Side-chain replacements in a minibinder against a bacterial cold shock protein

The starting design, a helical minibinder of 72 residues, lay with its first two helices across the exposed aromatic side chains on the strands of a bacterial cold shock protein.

Target sequence: MAVFLHSGCRTSGQNLREERKREAMPEGKVKWFNEQKGFGFIEKDEGGDVFVHYSAIQSSGFKTLYEGQRVSFEVQTGQKGPAAVNVKPI

Starting binder sequence: SPRAEFIELLEKLAKTVRKKREKGQLTEEWAEMIRDILEDLIKDGREDFGEDDEYIDKLKEEILRLLEAEAQ

In silico complex, binder last:
């Protein structure tokens, strides 16, 4: 019956839903995405459009996006300019 | 229809370019990216729908015109 004393552990927030670090994860809303050609554009919350290729979508299911869908992503600049990578639905 | 969906894609691309131009955010790098995408799309469209589709050619030329004047 002394198990109750261990429930007062010192790490109350460590195993819970930690506050997410958002400074490194831009967010936006999908402007449009064409499934057949596998590309589209995301409108960033900070303003401006970023290109997204279907291969950048981190989804266990369909690698597609829907108009108006909220996503998080990273911007990577390549030879052809900035593109979204690590795109995840939120 | 496949052609109608392709036309809608080109129209959405044109709208995206036009909005970028209106915001004054159209850079040479971004414009080159769009030209590469457009070239690939037109190649596919010619294989699927023929090389003399007037409306597809009109959309191609509109996008190229939007990219040319503001990219400089």
């Amino acid at each position: 019956m002394a198990v109750f004393l261990h429930s007062g552990c010192r790490t109350s927030g460590q195993n819970l839903r930690e506050e997410r670090k958002r400074e490194a994860m831009p967010e936006g809303k999908v402007k449009w995405f064409n499934e057949q050609k596998g590309f589209g554009f995301i409108e960033k919350d900070e303003g401006g459009d970023v290109f997204v290729h279907y291969s950048a979508i981190q989804s266990s299911g369909f690698k597609t996006l829907y108009e108006g869908q909220r996503v998080s992503f990273e911007v990577q600049t390549g030879q052809k300019g900035p593109a979204a990578v690590n795109v995840k639905p939120i | 229809s496949p052609r109608a969906e392709f036309i809608e894609l080109l129209e959405k691309l044109a709208k995206t370019v036009r909005k970028k131009r209106e915001k004054g955010q159209l850079t040479e790098e971004w414009a080159e990216m769009i030209r590469d995408i457009l070239e690939d799309l037109i190649k596919d469209g010619r294989e699927d729908f023929g090389e003399d589709d007037e409306y597809i050619d009109k959309l191609k030329e509109e996008i190229l015109r939007l990219l040319e004047a503001e990219a400089q």

All structures were computed, and every effect was inferred by comparing predicted interfaces, without measurement. Each variant was built on the incumbent, the best design up to that point, and judged against it.

The first variant put glutamate in place of the binder's Leu9, which packed against target Trp32, Asn34 and Lys37, and leucine in place of Ile34, which grazed target Phe41. For predicted binding, the pair was very harmful. No reliable pose emerged, perhaps because a carboxylate was a poor cover for the tryptophan ring.

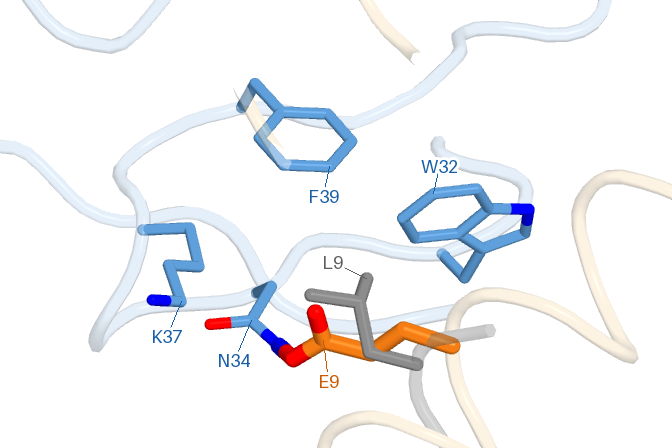
Glutamate in place of Leu9 near target Trp32, Asn34, Lys37 and Phe39, with the old side chain gray, the new one orange and target residues blue. The close-ups each come from a single predicted structure, whose polar contacts are dashed; the discussion ignores those that don't recur across predictions.

Next came arginine in place of binder Leu41, which rested on target Lys37 and Phe39, and leucine in place of Asp44, the salt-bridge partner of that lysine. The variant was predicted to perform far worse than the incumbent. Its placement was uncertain; trading a nearby negative charge for a positive one plausibly repelled the lysine.

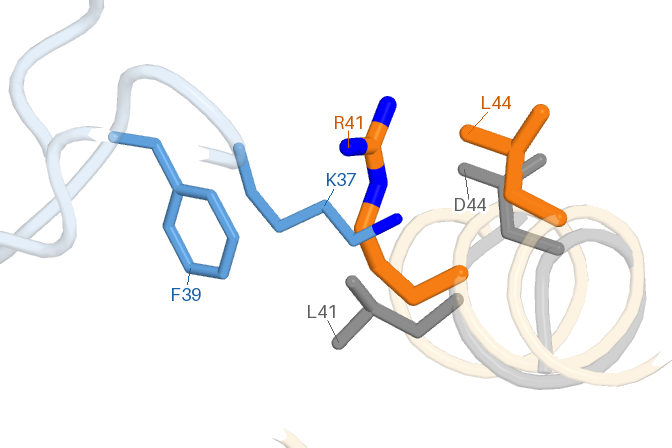
Arginine and leucine in place of Leu41 and Asp44, laid onto the earlier pose beside target Lys37 and Phe39.

Another variant had valine in place of binder Thr16, leucine in place of Gln25, tyrosine in place of Met33 and valine in place of Leu41. The threonine had hydrogen-bonded to target Trp32, the glutamine had brushed Gly48, the methionine had covered Phe51 and Lys80, and the leucine Lys37 and Phe39. Predicted affinity was severely compromised, and no pose was dependable. Valine could not keep the threonine's hydrogen bond, one of several possible causes.

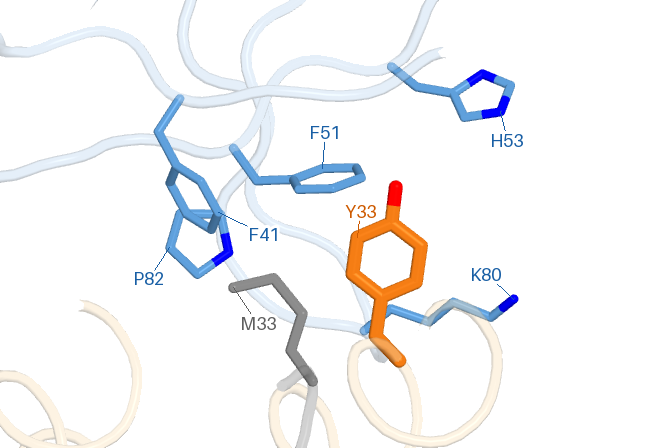
Tyrosine in place of Met33, with target Phe41, Phe51 and Lys80.

Alanine was then put in place of binder Leu13, which lay on target Trp32, and asparagine in place of Lys23, which skimmed target Glu43 and Gly48. The modelled effect on binding was strongly detrimental. The binder found no settled position, possibly because alanine left a hollow beside the ring.

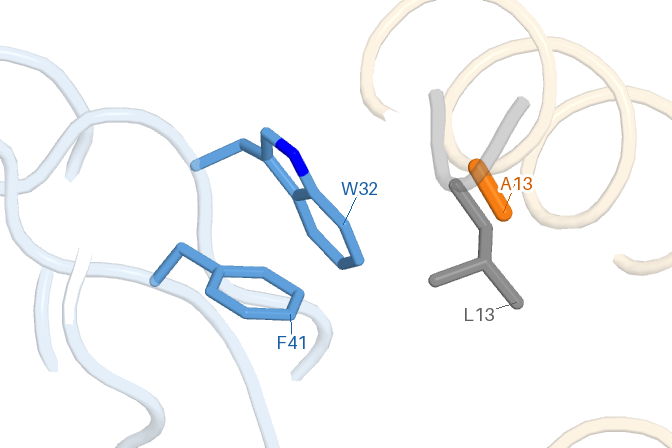
Alanine in place of Leu13, with target Trp32 and Phe41.

Valine in place of binder Lys12 altered another contact with target Trp32, while tyrosine in place of Asp36 removed a salt bridge to target Lys80. In prediction, this variant fell far behind the incumbent and lacked a credible pose. Short, branched valine may have failed to lie along the ring as lysine's long chain had.

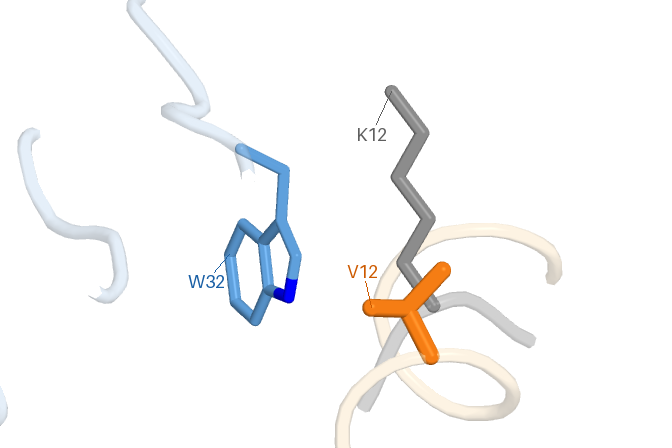
Valine in place of Lys12, with target Trp32.

Glycine in place of binder Glu29, which packed against target Lys80, was combined with arginine in place of Glu54, which had no steady target contact. Predicted affinity improved, and the variant became the incumbent. Gly29 only grazed target Lys80 and Gly81, and Arg54 made no lasting contact, so the contacts did not explain the gain.

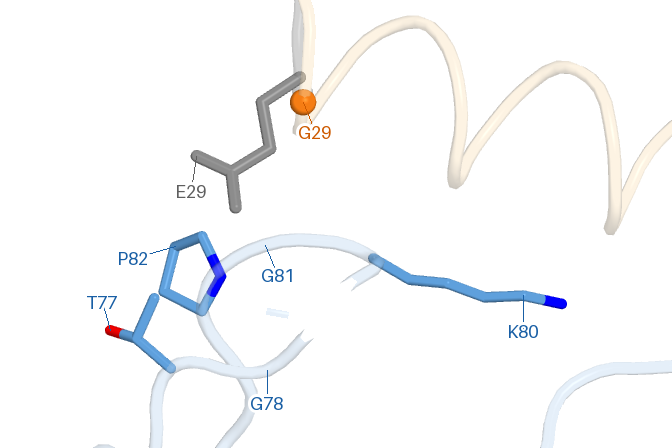
Glycine in place of Glu29, with target Lys80, Gly81 and Pro82.

Methionine in place of binder Leu9, which now also reached target Phe39, was paired with phenylalanine in place of Lys12, over target Trp32. For computed binding, the combination was highly damaging. No trustworthy pose remained, suggesting that shape mattered around the tryptophan as well as hydrophobicity.

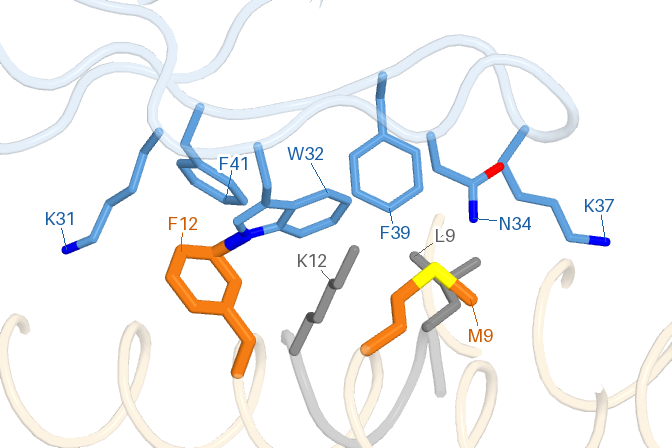
Methionine and phenylalanine in place of Leu9 and Lys12, with target Trp32, Asn34 and Phe39.

A broader variant carried phenylalanine in place of binder Leu9, isoleucine in place of Trp30, arginine in place of Met33 and glutamine in place of Leu41. Between them, the old residues had covered target Trp32, Phe39, Phe41 and Phe51. The variant was expected to perform much worse than the incumbent. It could not be placed reliably, and no single replacement could be blamed.

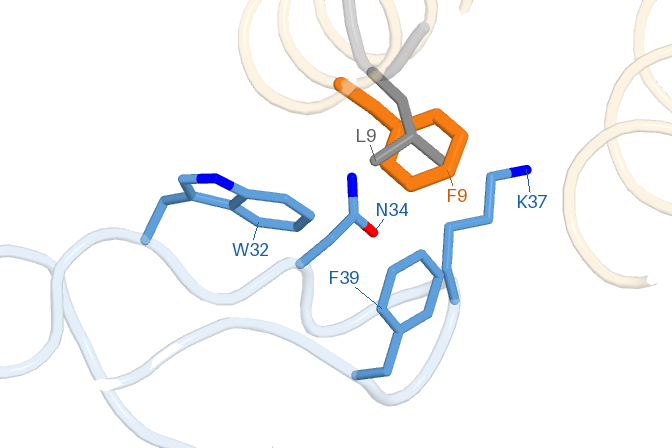
Phenylalanine in place of Leu9, with target Trp32, Asn34, Lys37 and Phe39.

Glutamine in place of binder Leu9 and leucine in place of Lys12 again changed the residues lying on target Trp32. Modelled affinity was badly compromised, with no convincing pose. This too suggested a need for close fit at one or both positions.

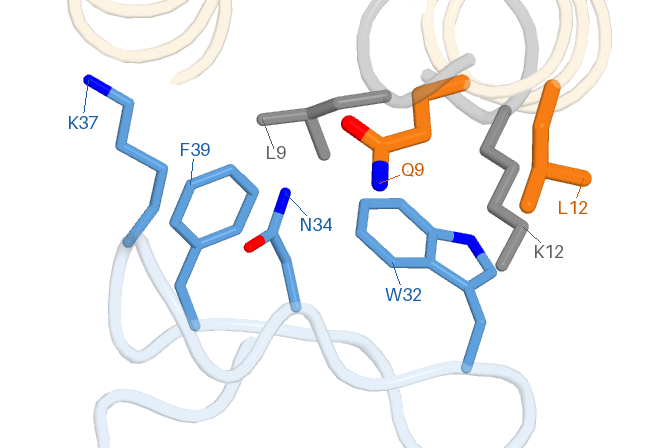
Glutamine and leucine in place of Leu9 and Lys12, with target Trp32, Asn34 and Phe39.

Serine in place of binder Asp36, by now only brushing target Lys80, accompanied phenylalanine in place of Leu41, against target Lys37 and Phe39. The predicted harm to binding was large. The arrangement became uncertain, perhaps because a rigid ring did not fit the leucine's space.

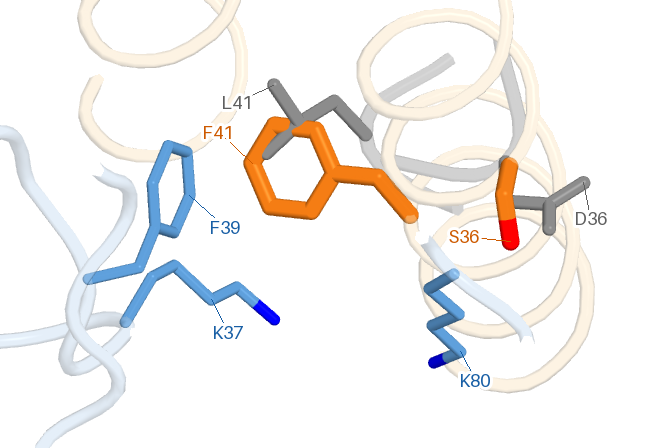
Serine and phenylalanine in place of Asp36 and Leu41, with target Lys37, Phe39 and Lys80.

Phenylalanine in place of binder Leu41 recurred, with glutamate in place of Lys12, phenylalanine in place of Leu13 and asparagine in place of Gln25. The lysine and Leu13 had touched target Trp32, the latter also Phe41, and the glutamine had skimmed Gly48. This variant was computed to fare far worse than the incumbent. It had no dependable pose; crowding by the added rings was one possibility.

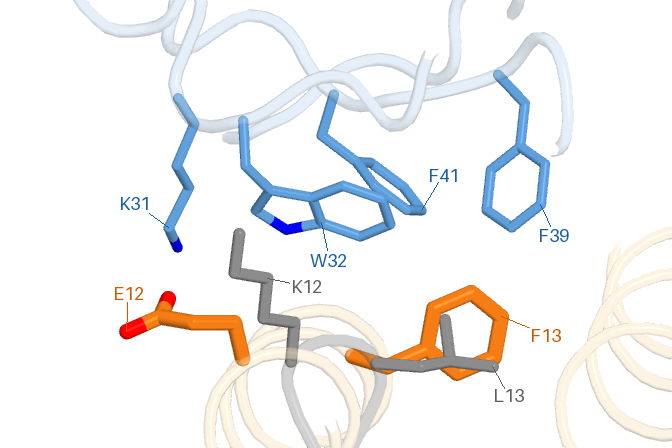
Glutamate and phenylalanine in place of Lys12 and Leu13, with target Lys31, Trp32 and Phe41.

Glutamate was then put in place of both binder Gly29, which grazed target Lys80 and Gly81, and Asp44, which paired with target Lys37. Expected affinity was greatly compromised, and the pose was lost. Since the starting design had tolerated Glu29, suspicion fell on the longer acid at position 44, though its effect was not isolated.

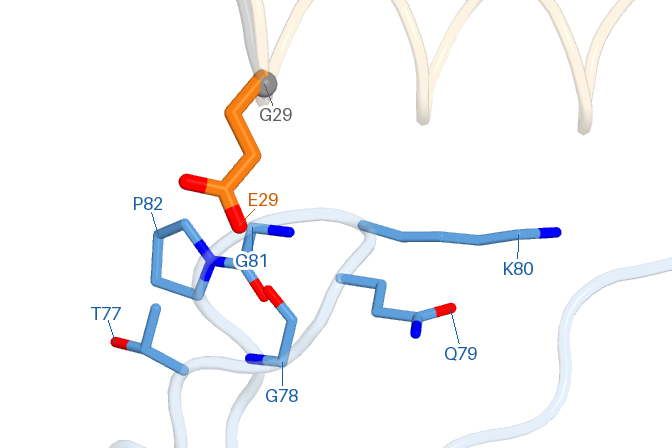
Glutamate in place of Gly29, laid onto the earlier pose beside target Lys80, Gly81 and Pro82.

Phenylalanine in place of binder Trp30, which lay on target Phe41, came with asparagine in place of Met33, which covered target Phe51. For predicted binding, the pair was harmful. Phe30 kept its ring contact, while Asn33 hydrogen-bonded to the backbone of target Pro82 but left Phe51. That bond probably did not repay the lost nonpolar packing.

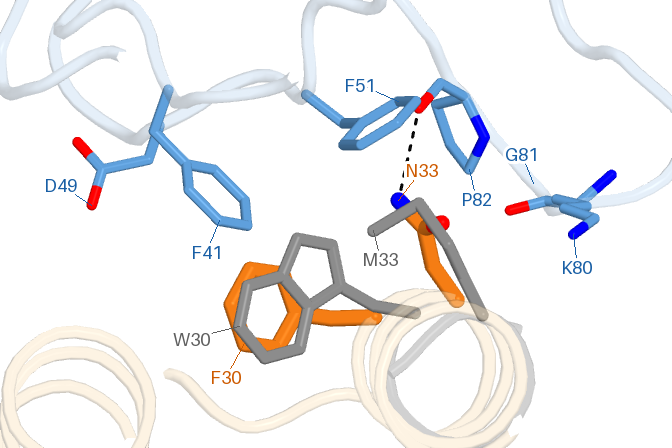
Phenylalanine and asparagine in place of Trp30 and Met33, with target Phe41, Phe51 and Pro82.

Asparagine in place of binder Lys20, which hydrogen-bonded to the backbone of target Asp49, was joined by tyrosine in place of the loop residue Gln25, near target Gly48. Arginine also went in place of Lys58 and Glu61, neither in steady contact. The variant was predicted to outperform the incumbent and succeeded it. Asn20 kept the backbone bond, added another to Asp49 and packed against it, while Tyr25 lay on target Gly47 and Gly48, whose lack of side chains suited a flat ring. Binder Thr16 and Trp30 also gained contact with target Asp49, and Trp30 with Pro82. The benefit probably arose at this edge, though no replacement could be credited alone.

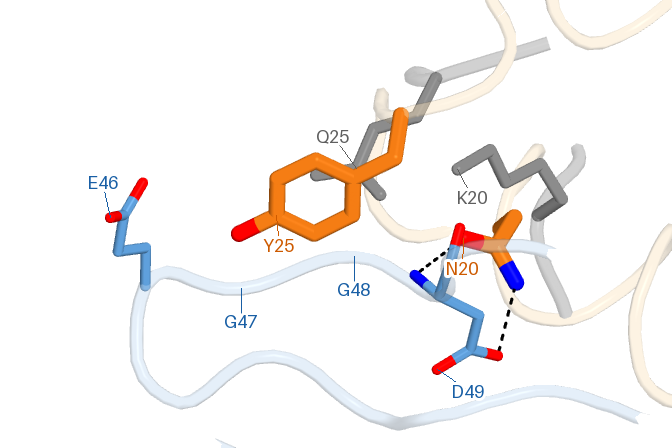
Asparagine and tyrosine in place of Lys20 and Gln25, with target Gly47, Gly48 and Asp49.

Leucine was put in place of binder Met33, on target Phe51, and asparagine in place of binder Ile34, now packed against target Phe41. Computed affinity improved, and both were carried forward. Leu33 still covered Phe51, whereas the new asparagine scarcely reached Phe41. The less flexible leucine may have suited the ring, but the contacts offered no clear explanation.

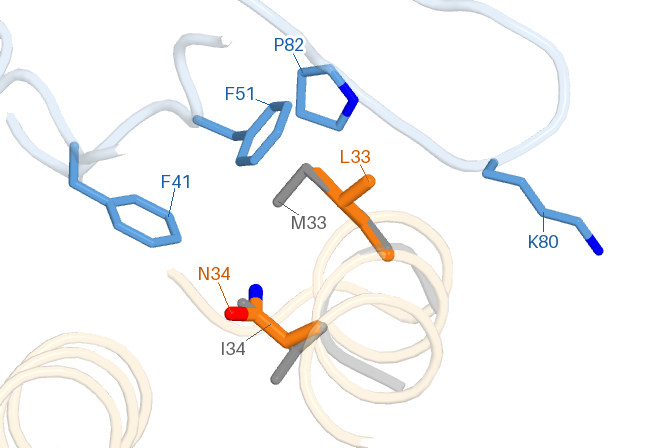
Leucine and asparagine in place of Met33 and Ile34, with target Phe41 and Phe51.

Glutamate in place of binder Lys19, which grazed target Lys31, was combined with glycine in place of Asp36, which grazed target Lys80. For modelled binding, this was beneficial, giving a new incumbent. Glu19 formed a salt bridge with Lys31, and Gly36 had no steady contact; binder Thr16 gained packing on target Lys31, and Leu33 on Gly81. Turning like charges into an attractive pair likely helped, despite the glutamate's proximity to target Asp49.

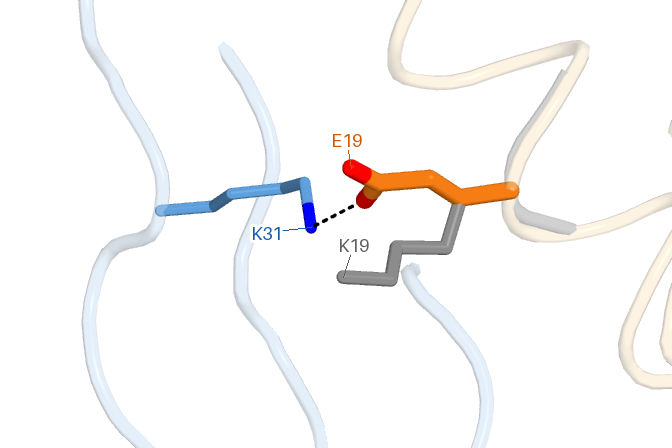
Glutamate in place of Lys19, with target Lys31.

Leucine in place of binder Glu32, which brushed target Lys80, came with glutamate in place of Asp48, which had no steady contact. The variant was predicted to perform on par with the incumbent and was not retained. Leu32 packed on the lysine, apparently too peripheral a contact to matter, and Glu48 made no lasting contact.

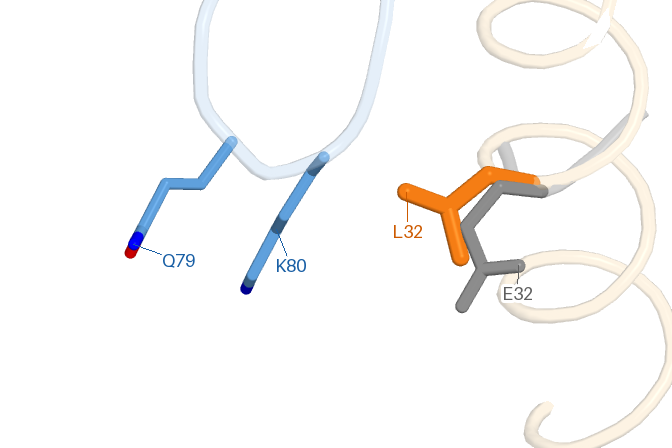
Leucine in place of Glu32, with target Gln79 and Lys80.

The best design overall was therefore the variant that introduced Glu19 and Gly36, with a confidently modelled interface and far better predicted binding than the start.

Final binder sequence: SPRAEFIELLEKLAKTVRENREKGYLTEGWAELNRGILEDLIKDGREDFGEDDRYIDRLKREILRLLEAEAQ

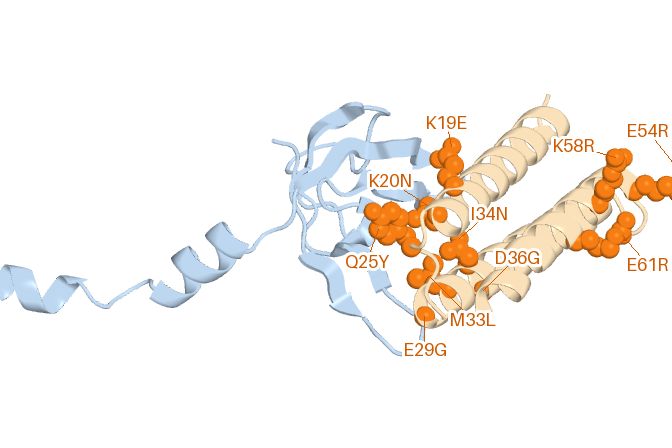
The final complex, with the target pale blue, the binder pale orange and side chains differing from the start as orange spheres.

The predictions favored close nonpolar cover of the target's aromatic face: binder Leu9 and the chain of Lys12 on target Trp32, Leu13 and Trp30 on Phe41, Leu33 and Ile37 on Phe51, and Leu41 on Phe39, with Thr16 hydrogen-bonded to Trp32. At the rim they favored acids at binder positions 19 and 44 facing target Lys31 and Lys37, asparagine at 20 against target Asp49, and tyrosine at 25 over target Gly47 and Gly48. A salt bridge to target Lys80 appeared dispensable. They disfavored polar residues at binder position 33 and any disturbance of Leu9, Lys12, Leu13, Thr16, Leu41 or Asp44, even by similar side chains, although these were only ever replaced in combination with other changes.